The starting design was a nanobody (VHH) of 118 residues, paired with an HD-GYP domain-containing protein from Agathobacter rectalis. It had no well-defined position on that target, so none of its contacts could be assigned with confidence. All structures and binding effects described here were computed rather than measured, and experiments might show something different.

Target sequence: MPLIESLGIESVIVEDPYENYESPNSIVDPAIFDKYVEKVRRLMESHIYHDGKSLKEFEIIANDIVHDINDMPYDVIVDIKESNSDLYEHTVMVTLLSVLVARKLKLDEKRKYNIAVGCLLHDIGLRFIVTRYKNRDFSNANPAELFEYKKHTILGYSALDEESWIAPISMKMVLSHHENMAGTGFPMKQKNKELECRIIQACDAFDSLISGMECKRICVQEAINQIKENNGKLMLHNRLNLMLDKNISILQVI

Starting nanobody: EVQLVESGGGLVQPGGSLRLSCAASGFVFQFYYMSWVRQAPGKGLEWIGRIYFDGSTYYNPSLKSLVTISRDNSKNTLYLQMNSLRAEDTATYYCARVSVITNTPRYWGQGTTVTVSS

Predicted starting complex, target first:
Amino acid sequence: MPLIESLGIESVIVEDPYENYESPNSIVDPAIFDKYVEKVRRLMESHIYHDGKSLKEFEIIANDIVHDINDMPYDVIVDIKESNSDLYEHTVMVTLLSVLVARKLKLDEKRKYNIAVGCLLHDIGLRFIVTRYKNRDFSNANPAELFEYKKHTILGYSALDEESWIAPISMKMVLSHHENMAGTGFPMKQKNKELECRIIQACDAFDSLISGMECKRICVQEAINQIKENNGKLMLHNRLNLMLDKNISILQVI
Amino acid sequence: EVQLVESGGGLVQPGGSLRLSCAASGFVFQFYYMSWVRQAPGKGLEWIGRIYFDGSTYYNPSLKSLVTISRDNSKNTLYLQMNSLRAEDTATYYCARVSVITNTPRYWGQGTTVTVSS
């Protein structure tokens, strides 16, 4: 296993009890992932096409994702090395990763469900900005393009206000998924204390960076380093002895 | 508990000016875009314009030269400035919170009546 070379770090000089263990490259079976992507695409496109349709069917997807994550082996380690930049693939990846992080932090079923809902809907506001090109690298965006893009958090929040089934914390996740613990995010430049918000902030940033979604693609280690810098040092919530959890190094940031 | 309360209506002479206000409560005003709509006696609703949370505005082309919509997010207040008023501007003026999904008013105030008469 080219673990050392792919990570480019000397952290492997600490004893890694999983050195001979090959971690899966995906959180769920690719066929299951593709089915989730198609369900999300169908529901989002139906909502767009048939204005006024309820998003409540996302409850089913959220419950199914939480169920699938709960059924994974207790100590599973997923070694995610790359991701796709399609919007709906991004949405599903962020949801799977965030619920897995929530499970590893031992959050209860209600919180995992609320996290799944917030993640599934976090980018819905992109439908209401002028530029709706998926997989857009905004690293060279002019100020007007960047400003328009940043509206999606507020627009998503206000679009979901009429969905009474969505928990307040899921709504806060949608609004704040681009905030960070450095206070340099958007839309409010706030440091959210809720674990649900911090989880989506880390997982959304992680997938966006390694997929090139809305930014220039970078490698996994650089992505983790940027997330740590933006979120500051965090006390590890459950003291997960995952110092070398090569698939969920994000837990050290939360 | 969304509440929108218009004020500032009344009698004004032709050619005069008037500024209407709308006090908003029960929601986070700065996260929503707002609209002004009017209804002249015996007529249907006429859209005046819309304002986004960042102050960007869009107007009914037939009214664009006569009105200015603004907002003060720190005071939870929406404004409509009207100039060079004419008798046909006599109407009840409503403030509304707009649904982003449908792009239509969803919550309405009670309205304030403007009468343009000598």

Residues are numbered sequentially along each chain, not by an antibody convention. Each mutant was made from the best design so far, called the reference, and compared with it.

## D54Q in CDR2

The D54Q mutant was predicted to bind the target about as well as the reference. The substitution replaced a short, negatively charged side chain with a longer, neutral amide. The nanobody could not be placed reliably with either residue, so contacts offered no explanation. The starting design remained the reference.

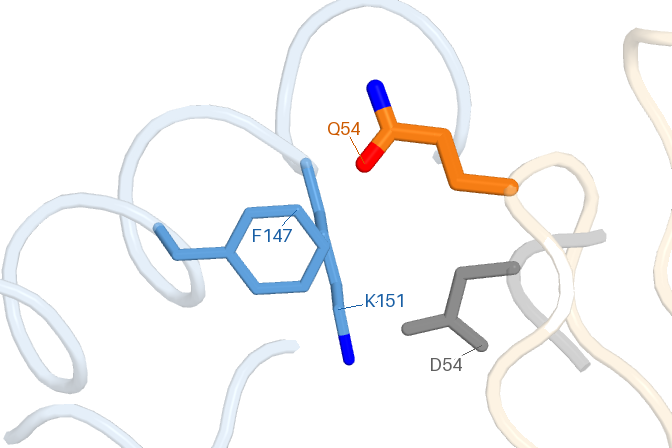
The D54Q substitution, with the old side chain in gray, the new one in orange, and target residues Phe147 and Lys151 in blue. Throughout, dashed lines are the polar contacts of just the one model drawn; the text goes by what most predictions agree on, which may be fewer bonds.

## R106A in CDR3

On this prediction, R106A made no appreciable difference to binding. Cutting the long, positively charged side chain back to a methyl group left the nanobody's position as uncertain as before. The comparison therefore said little about what an arginine might do in a formed interface, and Arg106 was retained.

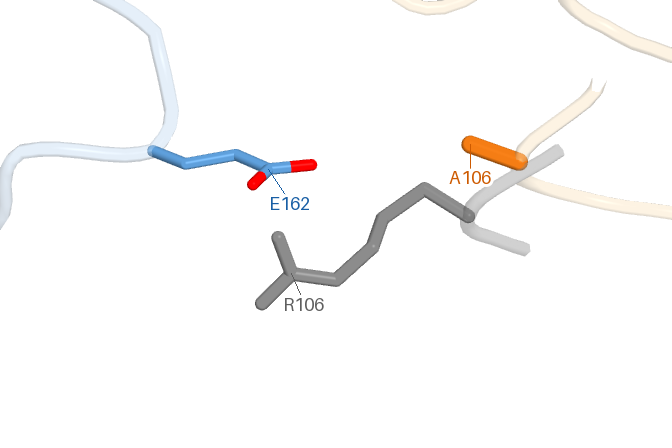
The R106A substitution, shown with target Glu162.

## I101W in CDR3

With I101W, the predicted affinity for the target rose above that of the reference. Where the isoleucine design had no settled placement, the binder's new Trp101 lay against target His47, Leu55, Ile124, Arg127, Phe128 and Ala159, and made a hydrogen bond to the backbone of Ala159.

An indole ring offers a broad surface to aliphatic and aromatic neighbours, as well as an NH group that can donate a hydrogen bond. Isoleucine is smaller and has no such donor in its side chain. The combination probably anchored the loop on this largely nonpolar patch, and the mutant became the reference.

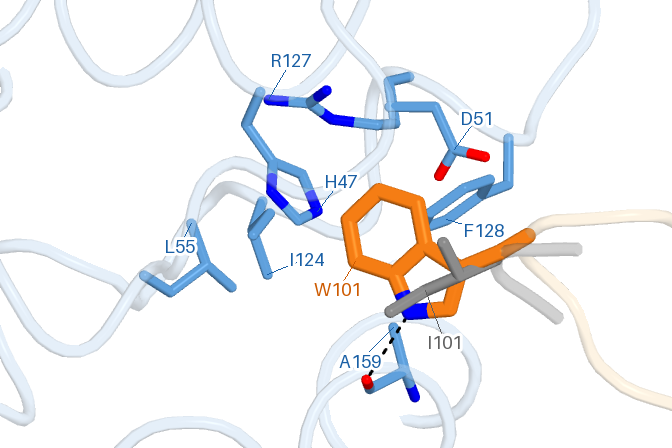
The I101W substitution among target residues including His47, Leu55, Ile124, Arg127, Phe128 and Ala159.

## F31R in CDR1

Of the reference and the F31R mutant, the reference was by far the better predicted binder. The binder's Phe31 had rested on target Ile154, Tyr157 and Leu175, a hydrophobic group of helical residues. With arginine there, the complex no longer had a dependable arrangement. A charged guanidinium group is costly to remove from water, and this surface probably offered little in return. Phe31 was kept.

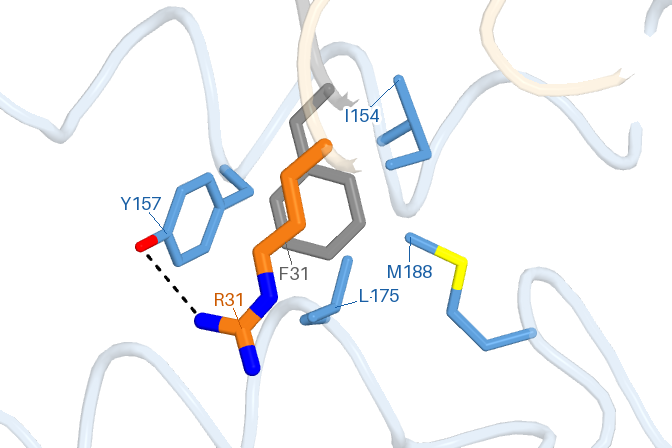
The F31R substitution, shown with target Ile154, Tyr157, Leu175 and Met188.

## F31I in CDR1

For F31I, the computed result was binding greatly weakened relative to the reference. The defined packing against target Ile154, Tyr157 and Leu175 again gave way to an uncertain placement. Since isoleucine is itself nonpolar, hydrophobicity alone appeared insufficient. Both substitutions at this position suggested a need for the reach and flat face of the phenyl ring, which stayed in the reference.

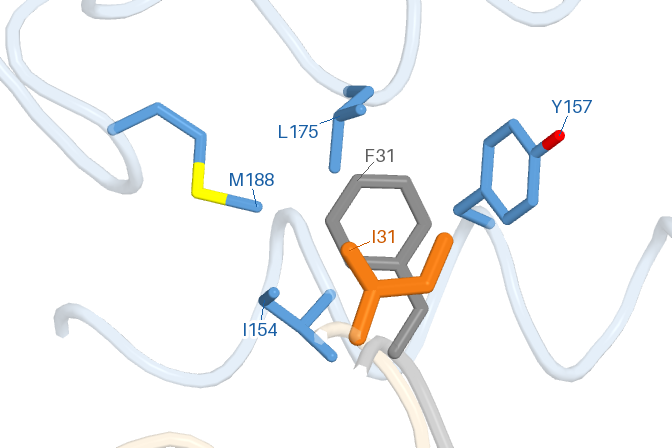
The F31I substitution, shown with target Ile154, Tyr157, Leu175 and Met188.

## Y32F in CDR1

The change Y32F made the binder's modelled hold on the target much tighter. The binder's Tyr32 had touched target Ser158 and Asp161 and formed a hydrogen bond with the latter. Phe32 lay against the same residues without that bond.

The contacts alone did not explain so large a gain. One possibility was that the hydroxyl cost more in lost hydration, or in constraining the ring, than its hydrogen bond repaid. The mutant, now carrying Y32F and I101W, became the reference.

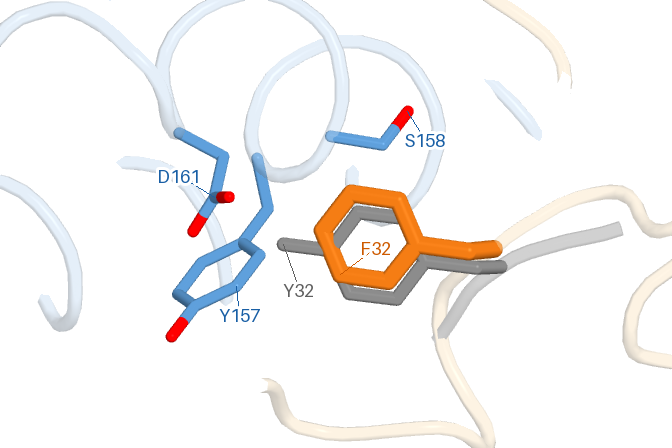
The Y32F substitution, shown with target Tyr157, Ser158 and Asp161.

## W101T in CDR3

The W101T mutant was predicted to be a far worse binder than the reference. In the reference, Trp101 covered target Leu55, Ile124, Arg127, Phe128 and Ala159 and bonded to the Ala159 backbone. Threonine only grazed Phe128 and Ala159.

The loss spread along the loop: the binder's Val100 left target Ser158, and its Tyr107 lost both packing and a hydrogen bond with target Glu162. A small polar residue seemed unable either to fill the site or to hold its neighbours in place. Trp101 was retained.

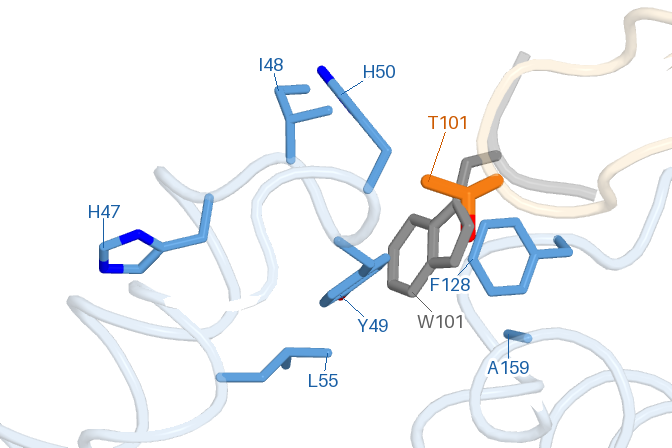
The W101T substitution among target residues including His47, Tyr49, Leu55, Phe128 and Ala159.

## W101V in CDR3

In the prediction, W101V made binding weaker. Valine reached target His47 and Ala159 but gave up Leu55, Ile124, Arg127, Phe128 and the backbone hydrogen bond. New packing between the binder's Arg106 and target Glu162 did not make up the difference. Valine is close to threonine in shape, so its milder penalty may have reflected a nonpolar surface better suited to the patch. The reference was unchanged.

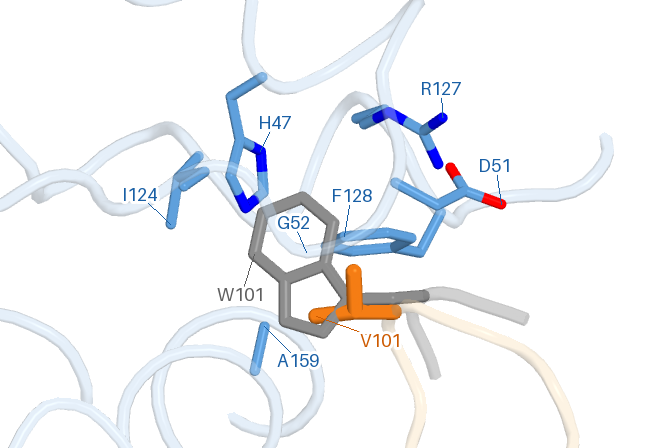
The W101V substitution among target residues including His47, Ile124, Arg127, Phe128 and Ala159.

## Y33R in CDR1

With Y33R, the computed affinity fell below that of the reference. The binder's Tyr33 had leaned on target Leu155, which arginine scarcely reached. Reduced packing was one possible cause. Charge was another, since Leu155 lay about a helical turn from target Lys151, where an added positive group could be unfavorable. The substitution was not carried forward.

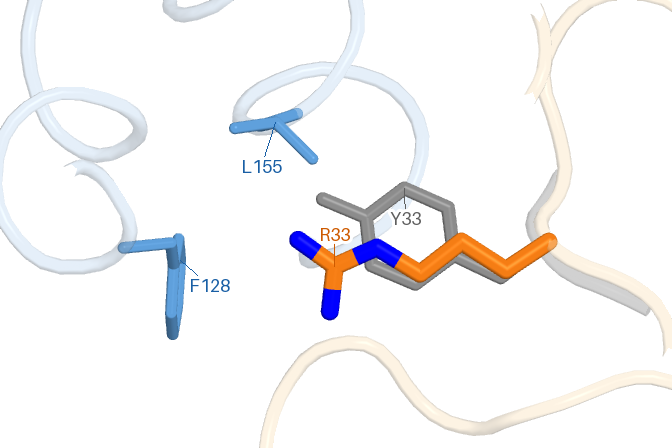
The Y33R substitution, shown with target Phe128 and Leu155.

## F32L in CDR1

Between the F32L mutant and the reference, the prediction strongly favored the reference. Leucine maintained contact with target Ser158 but not with Asp161, and the hydrogen bond from the binder's Tyr107 to target Glu162 also disappeared. A branched aliphatic side chain apparently could not span this stretch of helix as the flat ring did. Taken with the tyrosine comparison, this suggested a preference for an aromatic ring without a hydroxyl, and Phe32 stayed.

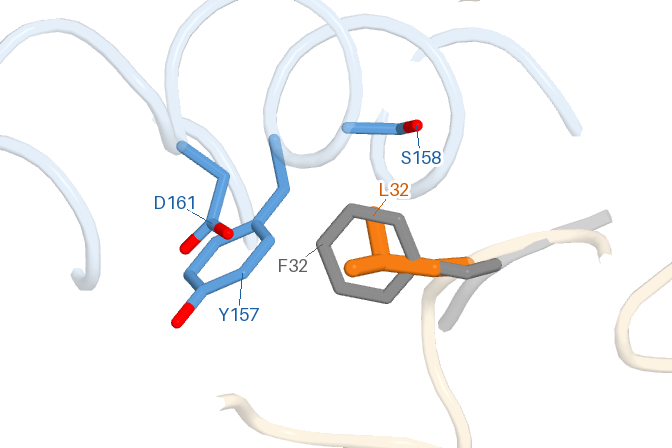
The F32L substitution, shown with target Tyr157, Ser158 and Asp161.

## W101P in CDR3

For W101P, predicted binding was greatly weakened relative to the reference. Proline met target His47, Phe128 and Ala159, but lost Leu55, Ile124, Arg127 and the bond to the Ala159 backbone. Elsewhere, the binder's Asp54 gained a salt bridge with target Lys151, while its Tyr107 lost the hydrogen bond to target Glu162.

Besides being small, proline restricts the backbone and may have distorted the loop, which would account for its faring worse than valine. The reference kept its tryptophan.

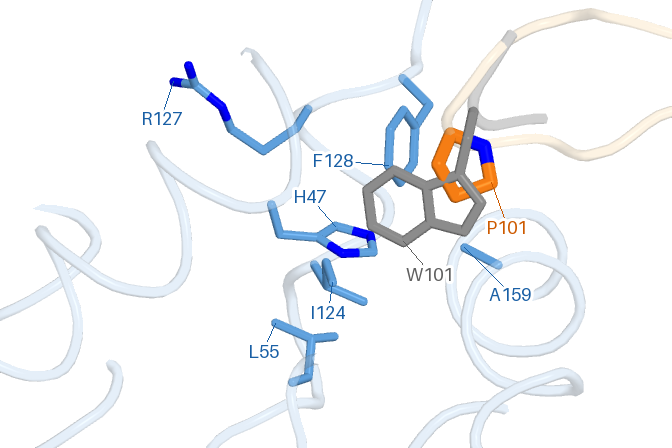
The W101P substitution, shown with target His47, Leu55, Ile124, Arg127, Phe128 and Ala159.

## Y107N in CDR3

The change Y107N left the modelled hold on the target neither clearly tighter nor looser. Asparagine preserved a hydrogen bond to target Glu162, though not the packing that tyrosine had supplied. The binder's Arg106 came to lie against Glu162, and its Trp101 lost touch with target Leu55. The ring at position 107 thus seemed dispensable, perhaps because the neighbouring arginine compensated. With no gain, the reference kept Tyr107.

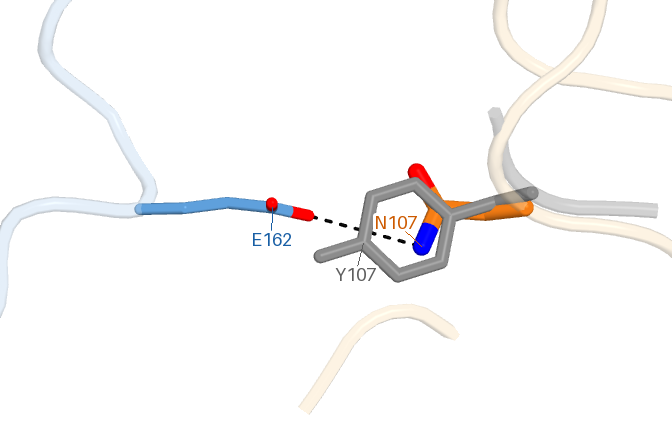
The Y107N substitution, shown with target Glu162.

## Y33D in CDR1

The Y33D mutant was predicted to bind the target better than the reference. Aspartate gave up the tyrosine's contact with target Leu155 and made no persistent contact of its own. The gains appeared elsewhere: the binder's Asp54 formed a salt bridge with target Lys151, and its Arg106 settled against target Glu162.

The benefit was therefore probably indirect. Both aspartate and arginine sacrificed packing at Leu155, yet their outcomes were opposite, which pointed to charge or size as the deciding property. A small acidic residue may have eased the approach to Lys151. This mutant became the reference.

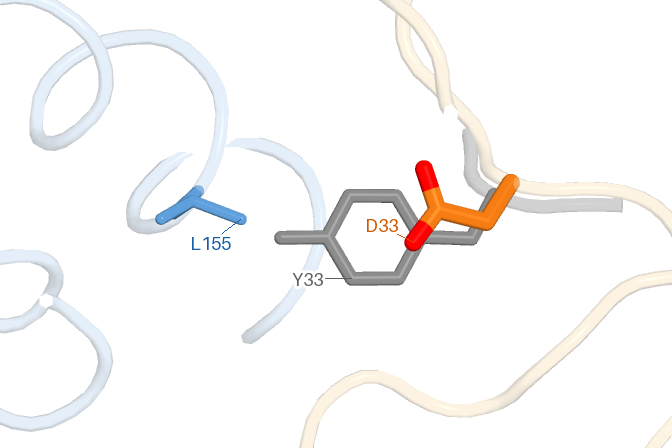
The Y33D substitution, shown with target Leu155.

## F32Y in CDR1

On this prediction, F32Y made binding much weaker. The binder's Phe32 had by now been touching target Tyr157 as well as Ser158 and Asp161. Restoring tyrosine brought back the hydrogen bond to Asp161 but removed the Tyr157 contact. The backbone of the binder's Phe31 also lost a hydrogen bond to target Ser158, and its Trp101 exchanged target Tyr49 for His47.

These shifts suggested that accommodating the hydroxyl disturbed the fit of the surrounding interface. The result agreed with the earlier comparison at this position, and Phe32 was retained.

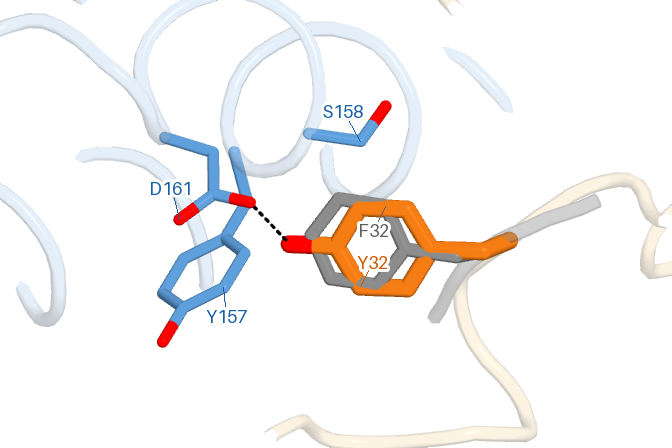
The F32Y substitution, shown with target Tyr157, Ser158 and Asp161.

## The final design and the target's preferences

The best design overall carried Y32F, Y33D and I101W. It was predicted to bind far better than the starting nanobody, and its interface was modelled with confidence.

Final nanobody: EVQLVESGGGLVQPGGSLRLSCAASGFVFQFFDMSWVRQAPGKGLEWIGRIYFDGSTYYNPSLKSLVTISRDNSKNTLYLQMNSLRAEDTATYYCARVSVWTNTPRYWGQGTTVTVSS

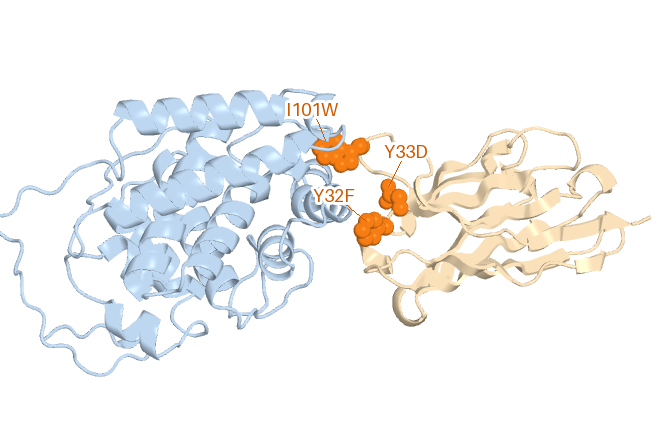
The whole final complex, with the target in pale blue, the binder in pale orange, and the side chains that differ from the start as orange spheres.

On this mostly helical site, the predictions favored aromatic side chains at binder positions 31, 32 and 101. Trp101 lay against target Tyr49, Ile124, Arg127, Phe128 and Ala159 and bonded to the Ala159 backbone, with the binder's Val100 alongside. Phe31 covered target Ile154, Tyr157, Leu175 and Met188 while its backbone bonded to Ser158, and Phe32 spanned target Tyr157, Ser158 and Asp161.

Around this core, the binder's Phe53 rested on target Lys151, Ile154 and Leu155. Salt bridges joined binder Asp54 to target Lys151, binder Arg97 to target Asp161, and binder Arg106 to target Glu162. The individual worth of these contacts remained open, because Phe53 and Arg97 were never varied, and Asp54 and Arg106 were changed only before the nanobody had a defined position.

The predictions thus favored a binder with tryptophan at 101, phenylalanine at both 31 and 32, and a small acidic residue at 33, while position 107 accepted either tyrosine or asparagine. They disfavored smaller side chains at 101, aliphatic replacements for either phenylalanine, arginine at 31 or 33, and tyrosine at 32, even though that tyrosine formed a hydrogen bond with the target.